Designing a minibinder against aspartate-semialdehyde dehydrogenase

The target is aspartate-semialdehyde dehydrogenase from Rhodobacterales.

Target sequence: MIRIGLAAAGLALTACAPVSLPERAATPTTRSVTLDEGGVQPSGTPLRIDFGRAQDGVIETMTRLQGAAPVEIARQTECGAGPVTAARWQNGLTLNFLDGDFRGWTMTGPGLSTPQGIFAGMARADMPDADFSGISPGTEFRAGGISGILDERGSEVRMIWAGTTCFQR

Starting binder: QEPEEDMRVFHLGGGVILLFIMSSASGAQKVLMELSKEEYRELKRLLREAKTVEEKFRVLEEFKRKVERERQ

Here is the predicted structure of the unmutated complex.
Amino acid sequence: MIRIGLAAAGLALTACAPVSLPERAATPTTRSVTLDEGGVQPSGTPLRIDFGRAQDGVIETMTRLQGAAPVEIARQTECGAGPVTAARWQNGLTLNFLDGDFRGWTMTGPGLSTPQGIFAGMARADMPDADFSGISPGTEFRAGGISGILDERGSEVRMIWAGTTCFQR
Amino acid sequence: QEPEEDMRVFHLGGGVILLFIMSSASGAQKVLMELSKEEYRELKRLLREAKTVEEKFRVLEEFKRKVERERQ
């Protein structure tokens, strides 16, 4: 019978303090978003900002999520789909509105990504599978319902978009 | 045999990305550049003077080199 072993076992389980606290909750108004084929998905919520929603509500919600107002809201008239109101943020996000409805987005900066993990500035060599066989082979690509274009050297993603965007043929 | 062209202009708010593709029996060539609004306006003016797809391609290549020089 070993009297020494009895004391050590019981105390170790109860004396261990929990490790560090969980990361504090994010600021209630700002949160990361994913850009997808149907609109915008804020992290950590089932709520969506879908294409078809009203312009003012979308801009207000995205301003809270981005933590800043758009740096510019402008009507663009040289678009193939007709006039588009574009709300642009400093991080390169643009939301496109046709007749007061949310219809598309473009992203030119690295701060937001698609569900496939694609972001502007991403090296071509690091991209998940994408379809470069369609329009402008080797330059434009599709990944799910997302479209994009590489930079001039063909080495990095320059821009990604979904839905209506302002481009001209 | 005339080459075929495909030109795409993507508006970014503060400028454009322009992609031009010239396709012929011998293959395809392309020019891709990012331009300010002012540079794009000037390029449009020069392109109105070009008569053929090959002239447009040459104008675009020369313009791209000019812009890259000016940005150094």
């Amino acid at each position: 019978m070993i009297r020494i072993g009895l004391a050590a076992a019981g105390l170790a389980l109860t004396a261990c303090a929990p490790v560090s606290l969980p990361e504090r909750a994010a600021t209630p108004t700002t949160r990361s978003v994913t850009l997808d084929e149907g609109g915008v998905q804020p992290s950590g919520t089932p709520l969506r900002i879908d294409f078809g929603r009203a312009q003012d509500g979308v801009i207000e919600t995205m301003t809270r999520l981005q933590g800043a107002a758009p740096v510019e809201i402008a009507r663009q008239t040289e678009c193939g789909a007709g006039p588009v109101t574009a709300a642009r943020w400093q991080n390169g996000l643009t939301l496109n509105f046709l007749d007061g409805d949310f219809r598309g987005w473009t992203m030119t900066g690295p701060g937001l990504s698609t569900p496939q993990g694609i972001f502007a500035g991403m090296a071509r060599a690091d991209m998940p599978d994408a379809d470069f066989s369609g329009i402008s082979p080797g330059t434009e690509f599709r990944a799910g319902g997302i479209s994009g274009i590489l930079d001039e050297r063909g080495s990095e993603v320059r821009m990604i978009w979904a839905g209506t965007t302002c481009f001209q043929r | 045999q005339e080459p075929e062209e495909d030109m795409r202009v993507f508006h970014l708010g503060g400028g454009v990305i322009l992609l031009f593709i010239m396709s012929s029996a011998s293959g395809a060539q392309k020019v891709l550049m990012e331009l300010s609004k002012e540079e794009y306006r000037e390029l449009k003016r020069l392109l109105r003077e070009a008569k053929t797809v090959e002239e447009k391609f040459r104008v675009l290549e020369e313009f791209k080199r000019k812009v890259e020089r000016e940005r150094q």

All structures and binding outcomes here are computed predictions, and none has been measured in an experiment.

Q: What does H11F, in the binder's first strand, do?

A: Predicted affinity increases sharply. Histidine rests on target C166 and hydrogen-bonds to Q168. Phenylalanine packs against both, reaches target E78 and makes a backbone hydrogen bond with C166. The backbones of binder G13 and G14 also gain bonds to target Q76 and E72. A nonpolar ring seems to seat the strand better. This mutant becomes the parent, the design on which further swaps are made.

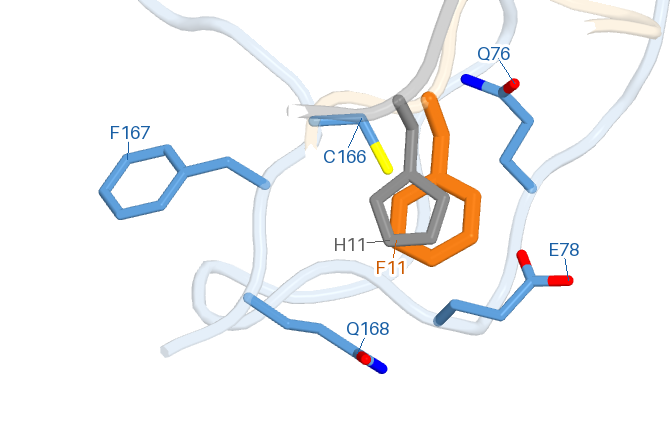
H11F near target E78, C166 and Q168, with the old side chain gray, the new one orange and target residues blue. Each close-up shows one of several predicted models, with close polar atoms joined by dashes; a bond that most other predictions lack is treated as absent in the text.

Q: What about F11Q with E34K, in the third strand?

A: The pair is predicted to diminish binding greatly. Glutamine keeps the backbone bond to target C166 but trades packing on E78 and Q168 for Q76. Reversing the charge at binder position 34 breaks a salt bridge with target R158. Either loss could matter.

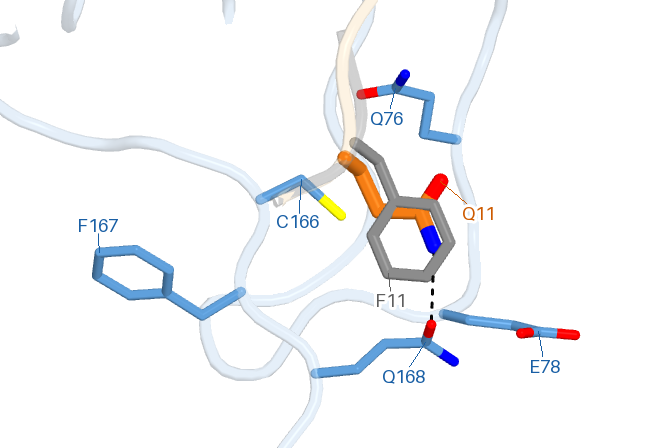
F11Q beside target Q76, E78, C166 and Q168.

Q: How does G13K, in the loop after the first strand, fare?

A: Predicted affinity decreases. Lysine lies against target E72, but the loop's backbone bonds to Q76 and E72 disappear, and binder L12 loses its packing on target T106 and M159. Glycine's flexibility may be what lets this loop fit.

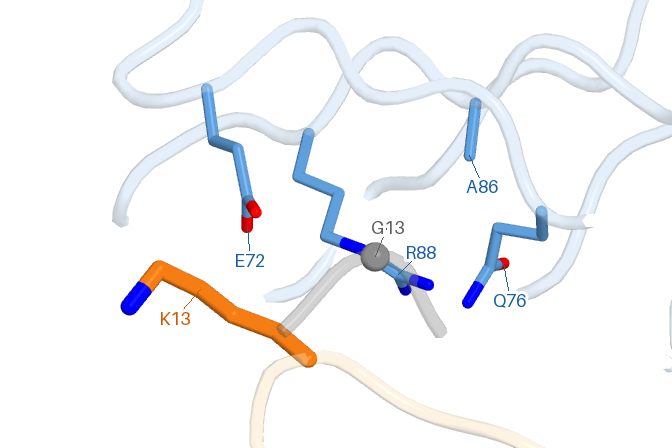
G13K with target E72, Q76, A86 and R88.

Q: What happens with F10W in the first strand and K30V in the third?

A: Together they are predicted to boost binding, and both enter the parent. Tryptophan keeps phenylalanine's contacts with target M159, W161 and F167 and adds I149 and T165, plausibly filling this mostly hydrophobic patch better. Valine gives up lysine's hydrogen bond to target T139 while touching T139 and E152. This mutant alone cannot divide the credit.

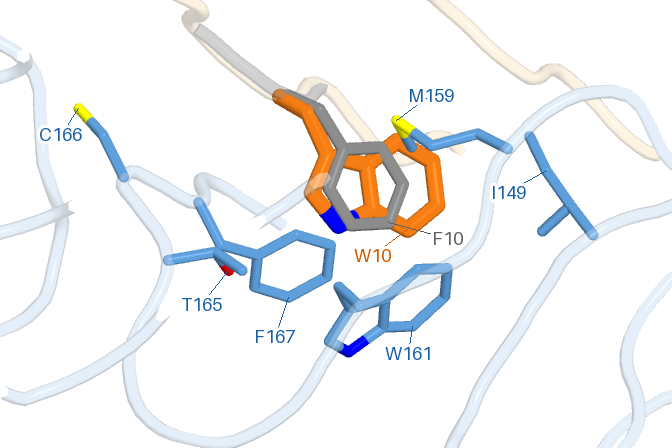
F10W among target I149, M159, W161, T165 and F167.

Q: And the neighboring swaps F11V and L12V?

A: Predicted affinity decreases steeply. Binder V11 touches target Q76 in place of E78, while V12 only grazes the surface around target T106, where leucine sits snugly. Two short, branched side chains may leave the strand poorly supported.

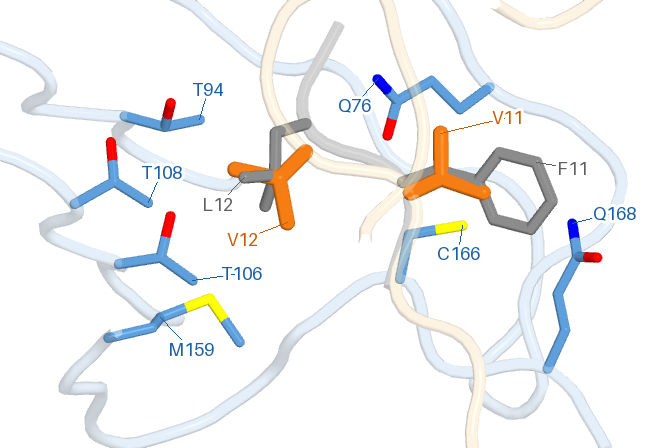
F11V and L12V facing target Q76, T106, T108, C166 and Q168.

Q: What comes of pairing G13K with I17D, in the second strand?

A: This mutant is predicted to diminish binding severely. It cannot be placed reliably on the target, so there are no new contacts to read. Binder I17 normally leans on target M159, where a charge is probably unwelcome, but G13K already carries a cost by itself.

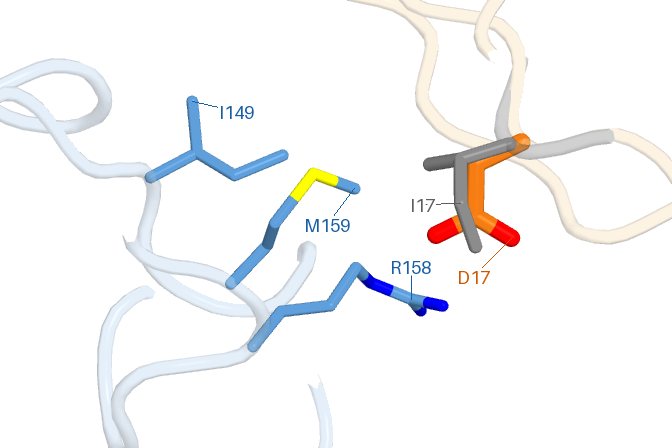
I17D near target I149, R158 and M159.

Q: What is the effect of V9A, in the first strand?

A: Predicted affinity is essentially unchanged, and the parent keeps valine. Both residues hydrogen-bond to target Q168 from backbone to backbone, which likely explains why trimming the side chain matters so little.

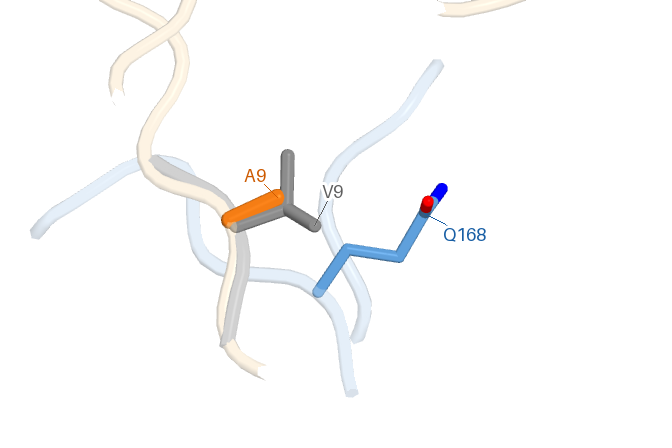
V9A next to target Q168.

Q: How does F11V do alone?

A: Predicted affinity decreases sharply. The backbone bond to target C166 survives, but packing again shifts from E78 to Q76, and binder K37 loses its salt bridge to target E78. Valine may be too small to replace the ring, and the large drop needs no change at binder L12.

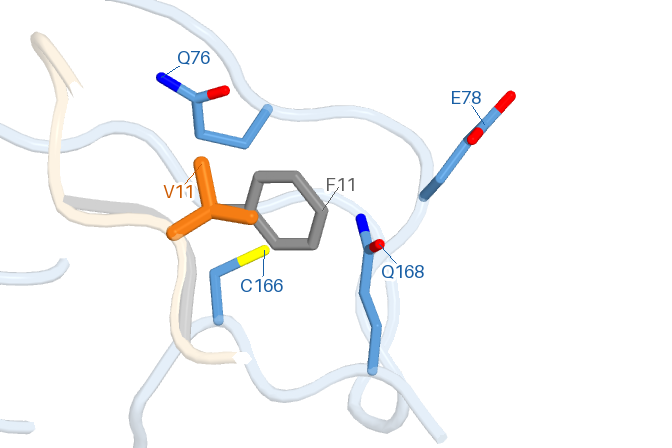
F11V with target Q76, E78, C166 and Q168.

Q: What does L32D do in the third strand?

A: It is predicted to diminish binding greatly, and the binder's position becomes uncertain. In the parent, leucine nestles against target I149, D151, E152 and R158. Aspartate offers less nonpolar surface and would put a negative charge beside two acidic residues, a likely source of repulsion.

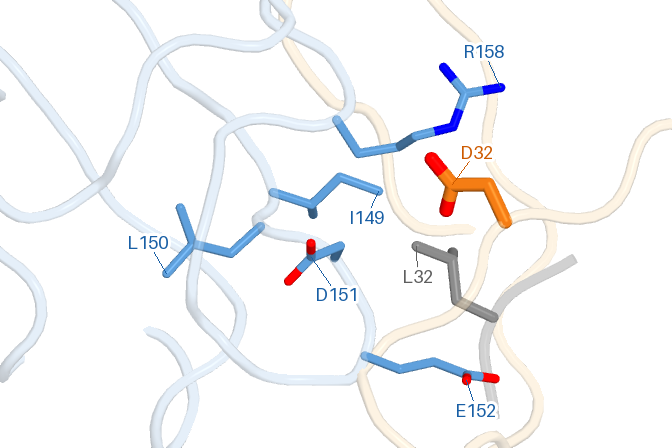
L32D laid onto the parent's pose, near target I149, D151, E152 and R158.

Q: What about F11I?

A: Predicted affinity decreases, though less than with valine. Isoleucine holds on to target C166 and Q168 but misses E78, and binder G13 and G14 lose their backbone bonds to the target. Its extra carbon may make up for part of the missing ring.

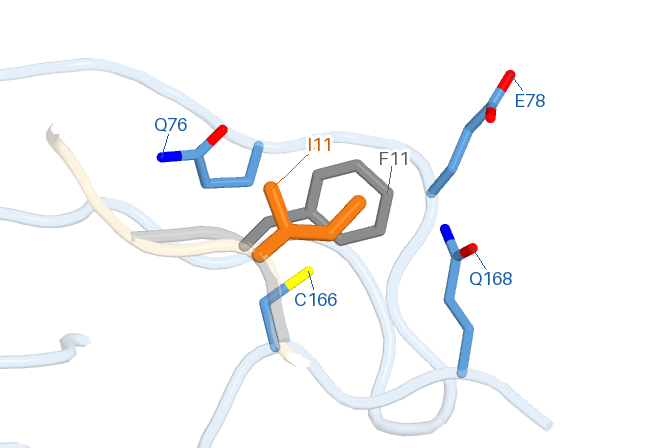
F11I beside target Q76, E78, C166 and Q168.

Q: How does the third strand respond to V30H?

A: Predicted affinity decreases by a wide margin, and no dependable binding arrangement emerges. Valine fits against target T139 and E152. A rigid ring may be awkward where the earlier, flexible lysine can bend away, but there are no mutant contacts to confirm this.

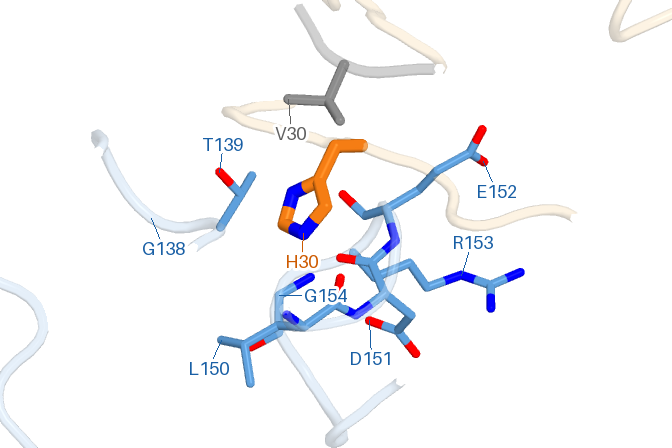
V30H laid onto the parent's pose, near target T139, D151 and E152.

Q: What happens when W10Y and L32F come together?

A: They are predicted to diminish binding strongly. Tyrosine gains a hydrogen bond to target E140 but loses T165. Phenylalanine stays on target D151 and E152, trades I149 and R158 for P137 and G138, and loses the backbone bond to E152. The binder's G13 and G14 bonds also go, suggesting a wider shift that cannot be assigned to either swap.

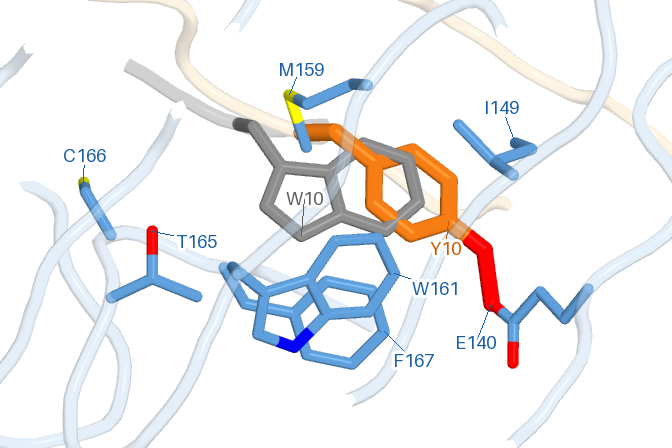
W10Y among target E140, I149, M159, W161 and F167.

Q: What if W10F and F11H restore two starting residues?

A: Predicted affinity decreases. The smaller ring at binder position 10 no longer reaches target I149 or T165. Histidine still touches target E78 and C166, with a hydrogen bond replacing the packing on Q168. Reduced nonpolar contact across the two positions is a plausible cause.

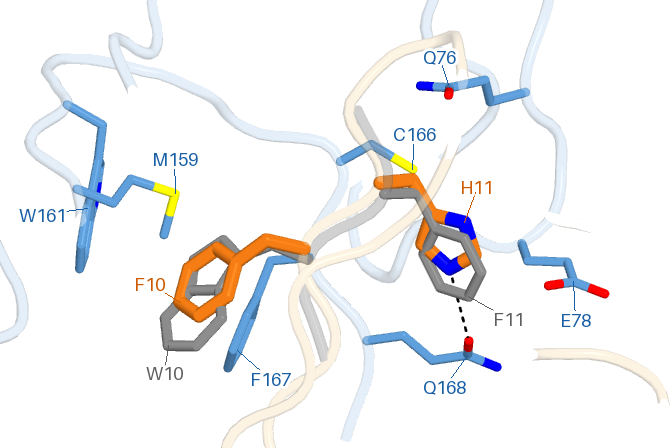
W10F and F11H with target E78, M159, W161, C166 and Q168.

Q: How do the first-strand swaps R8Y and L12A fare?

A: Predicted affinity decreases markedly, a large loss. Tyrosine keeps arginine's packing on target F167 and R169 and removes a positive charge near R169, but forfeits the salt bridge to E140 and hydrogen bond to S136. Alanine hardly reaches target T106. Both swaps may contribute.

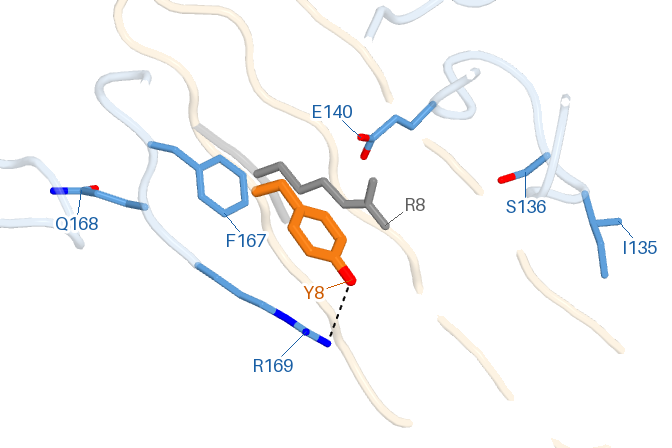
R8Y near target S136, E140, F167 and R169.

Q: What does G15R, in the second strand, do?

A: It is predicted to boost binding, and this mutant becomes the parent. Glycine has no lasting contact with the target, whereas arginine lies against target R88. Although both are positive, arginines can stack their flat ends or pack their long chains, which may explain the gain.

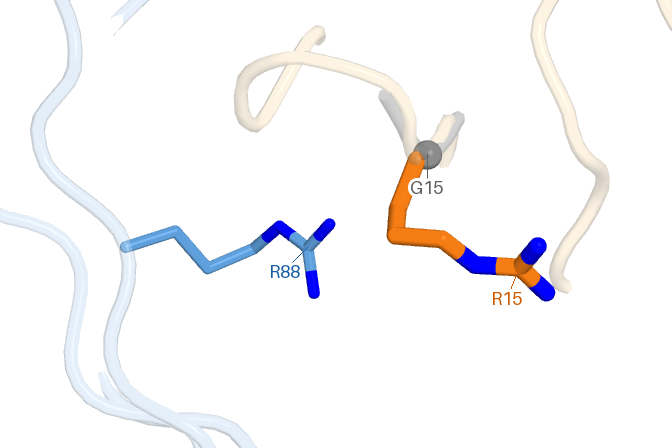
G15R beside target R88.

Q: And R8F combined with R15G?

A: Predicted affinity decreases. Phenylalanine touches target I135, F167 and R169 but cannot form the E140 salt bridge, and glycine gives up the contact with target R88. Undoing G15R could account for the drop, so the effect of R8F is unresolved.

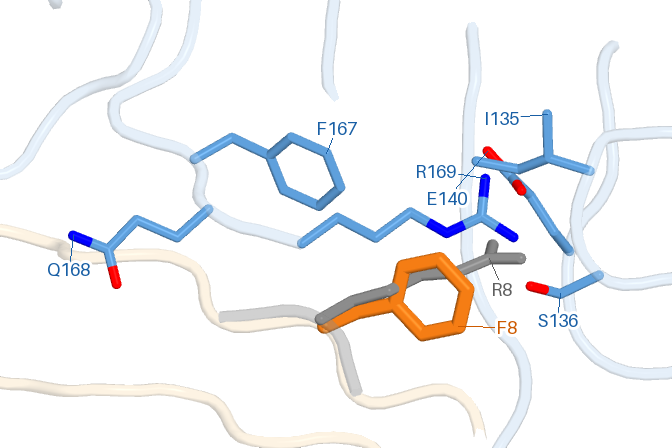
R8F with target I135, E140, F167 and R169.

Q: What follows from L12P?

A: The swap is predicted to diminish binding. Proline packs against target T106 and T108, but leucine's backbone bond to target R88 is lost. Binder G13 bonds to R88 instead of target Q76, and binder G14 lets go of target E72. Proline's constrained backbone probably reshapes the adjoining loop.

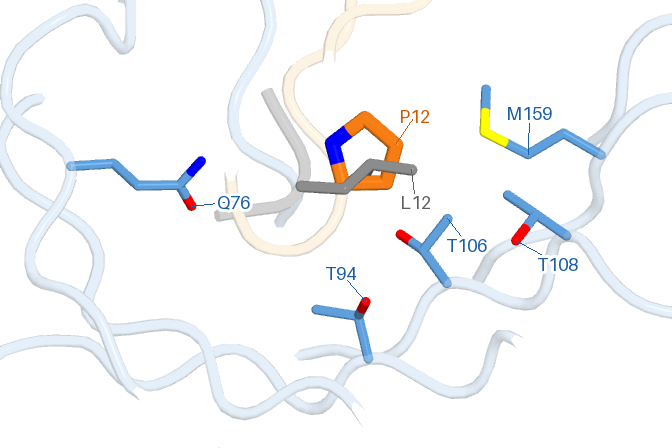
L12P facing target Q76, T94, T106, T108 and M159.

Q: What does returning to lysine with V30K do?

A: Predicted affinity holds about level, and the parent keeps valine. Lysine exchanges packing on target E152 for a hydrogen bond to T139. This suggests that F10W supplies most of the earlier gain from the F10W and K30V pair.

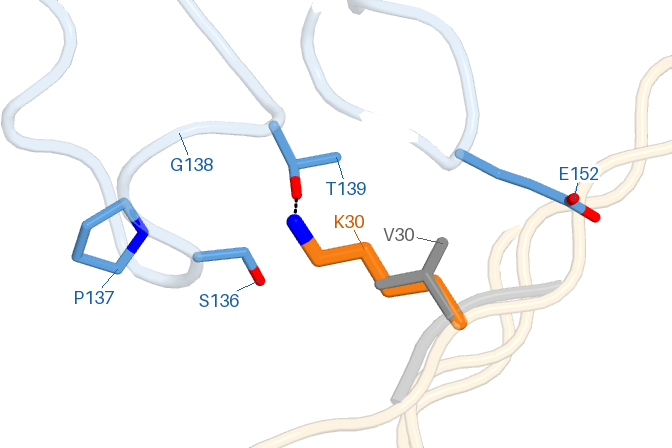
V30K near target P137, T139 and E152.

The best design overall carries F10W, H11F, G15R and K30V. Its predicted affinity is far above that of the start, and its interface is modelled with confidence.

Final binder: QEPEEDMRVWFLGGRVILLFIMSSASGAQVVLMELSKEEYRELKRLLREAKTVEEKFRVLEEFKRKVERERQ

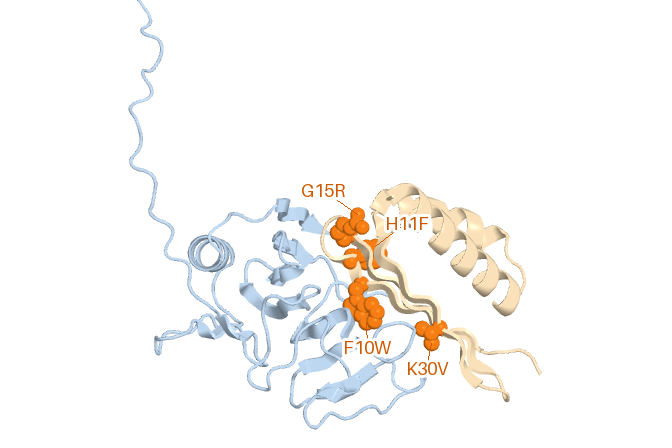
The final complex, with the target pale blue, the binder pale orange and side chains that differ from the start as orange spheres.

The predictions favor a binder whose first strand pairs with the backbone of target C166 and Q168 and presents two large rings. Tryptophan suits binder position 10, over the hydrophobic patch of target I149, M159, W161 and F167. Phenylalanine suits position 11, across target E78, C166 and Q168. Next along the binder, the preferred arrangement has leucine at 12 on target T106, a glycine loop bonding to target Q76 and E72, and arginine at 15 against target R88.

On the third strand, the predictions favor leucine at binder position 32 and accept valine or lysine at 30. Position 9, in the first strand, likewise tolerates valine or alanine. The salt bridges from binder R8 to target E140 and from binder E34 to target R158 look worth keeping, though neither residue is swapped alone. To preserve predicted binding, avoid smaller or polar side chains at binder position 11, proline at 12, lysine at 13, histidine at 30, and aspartate at 32 beside the target's acidic D151 and E152.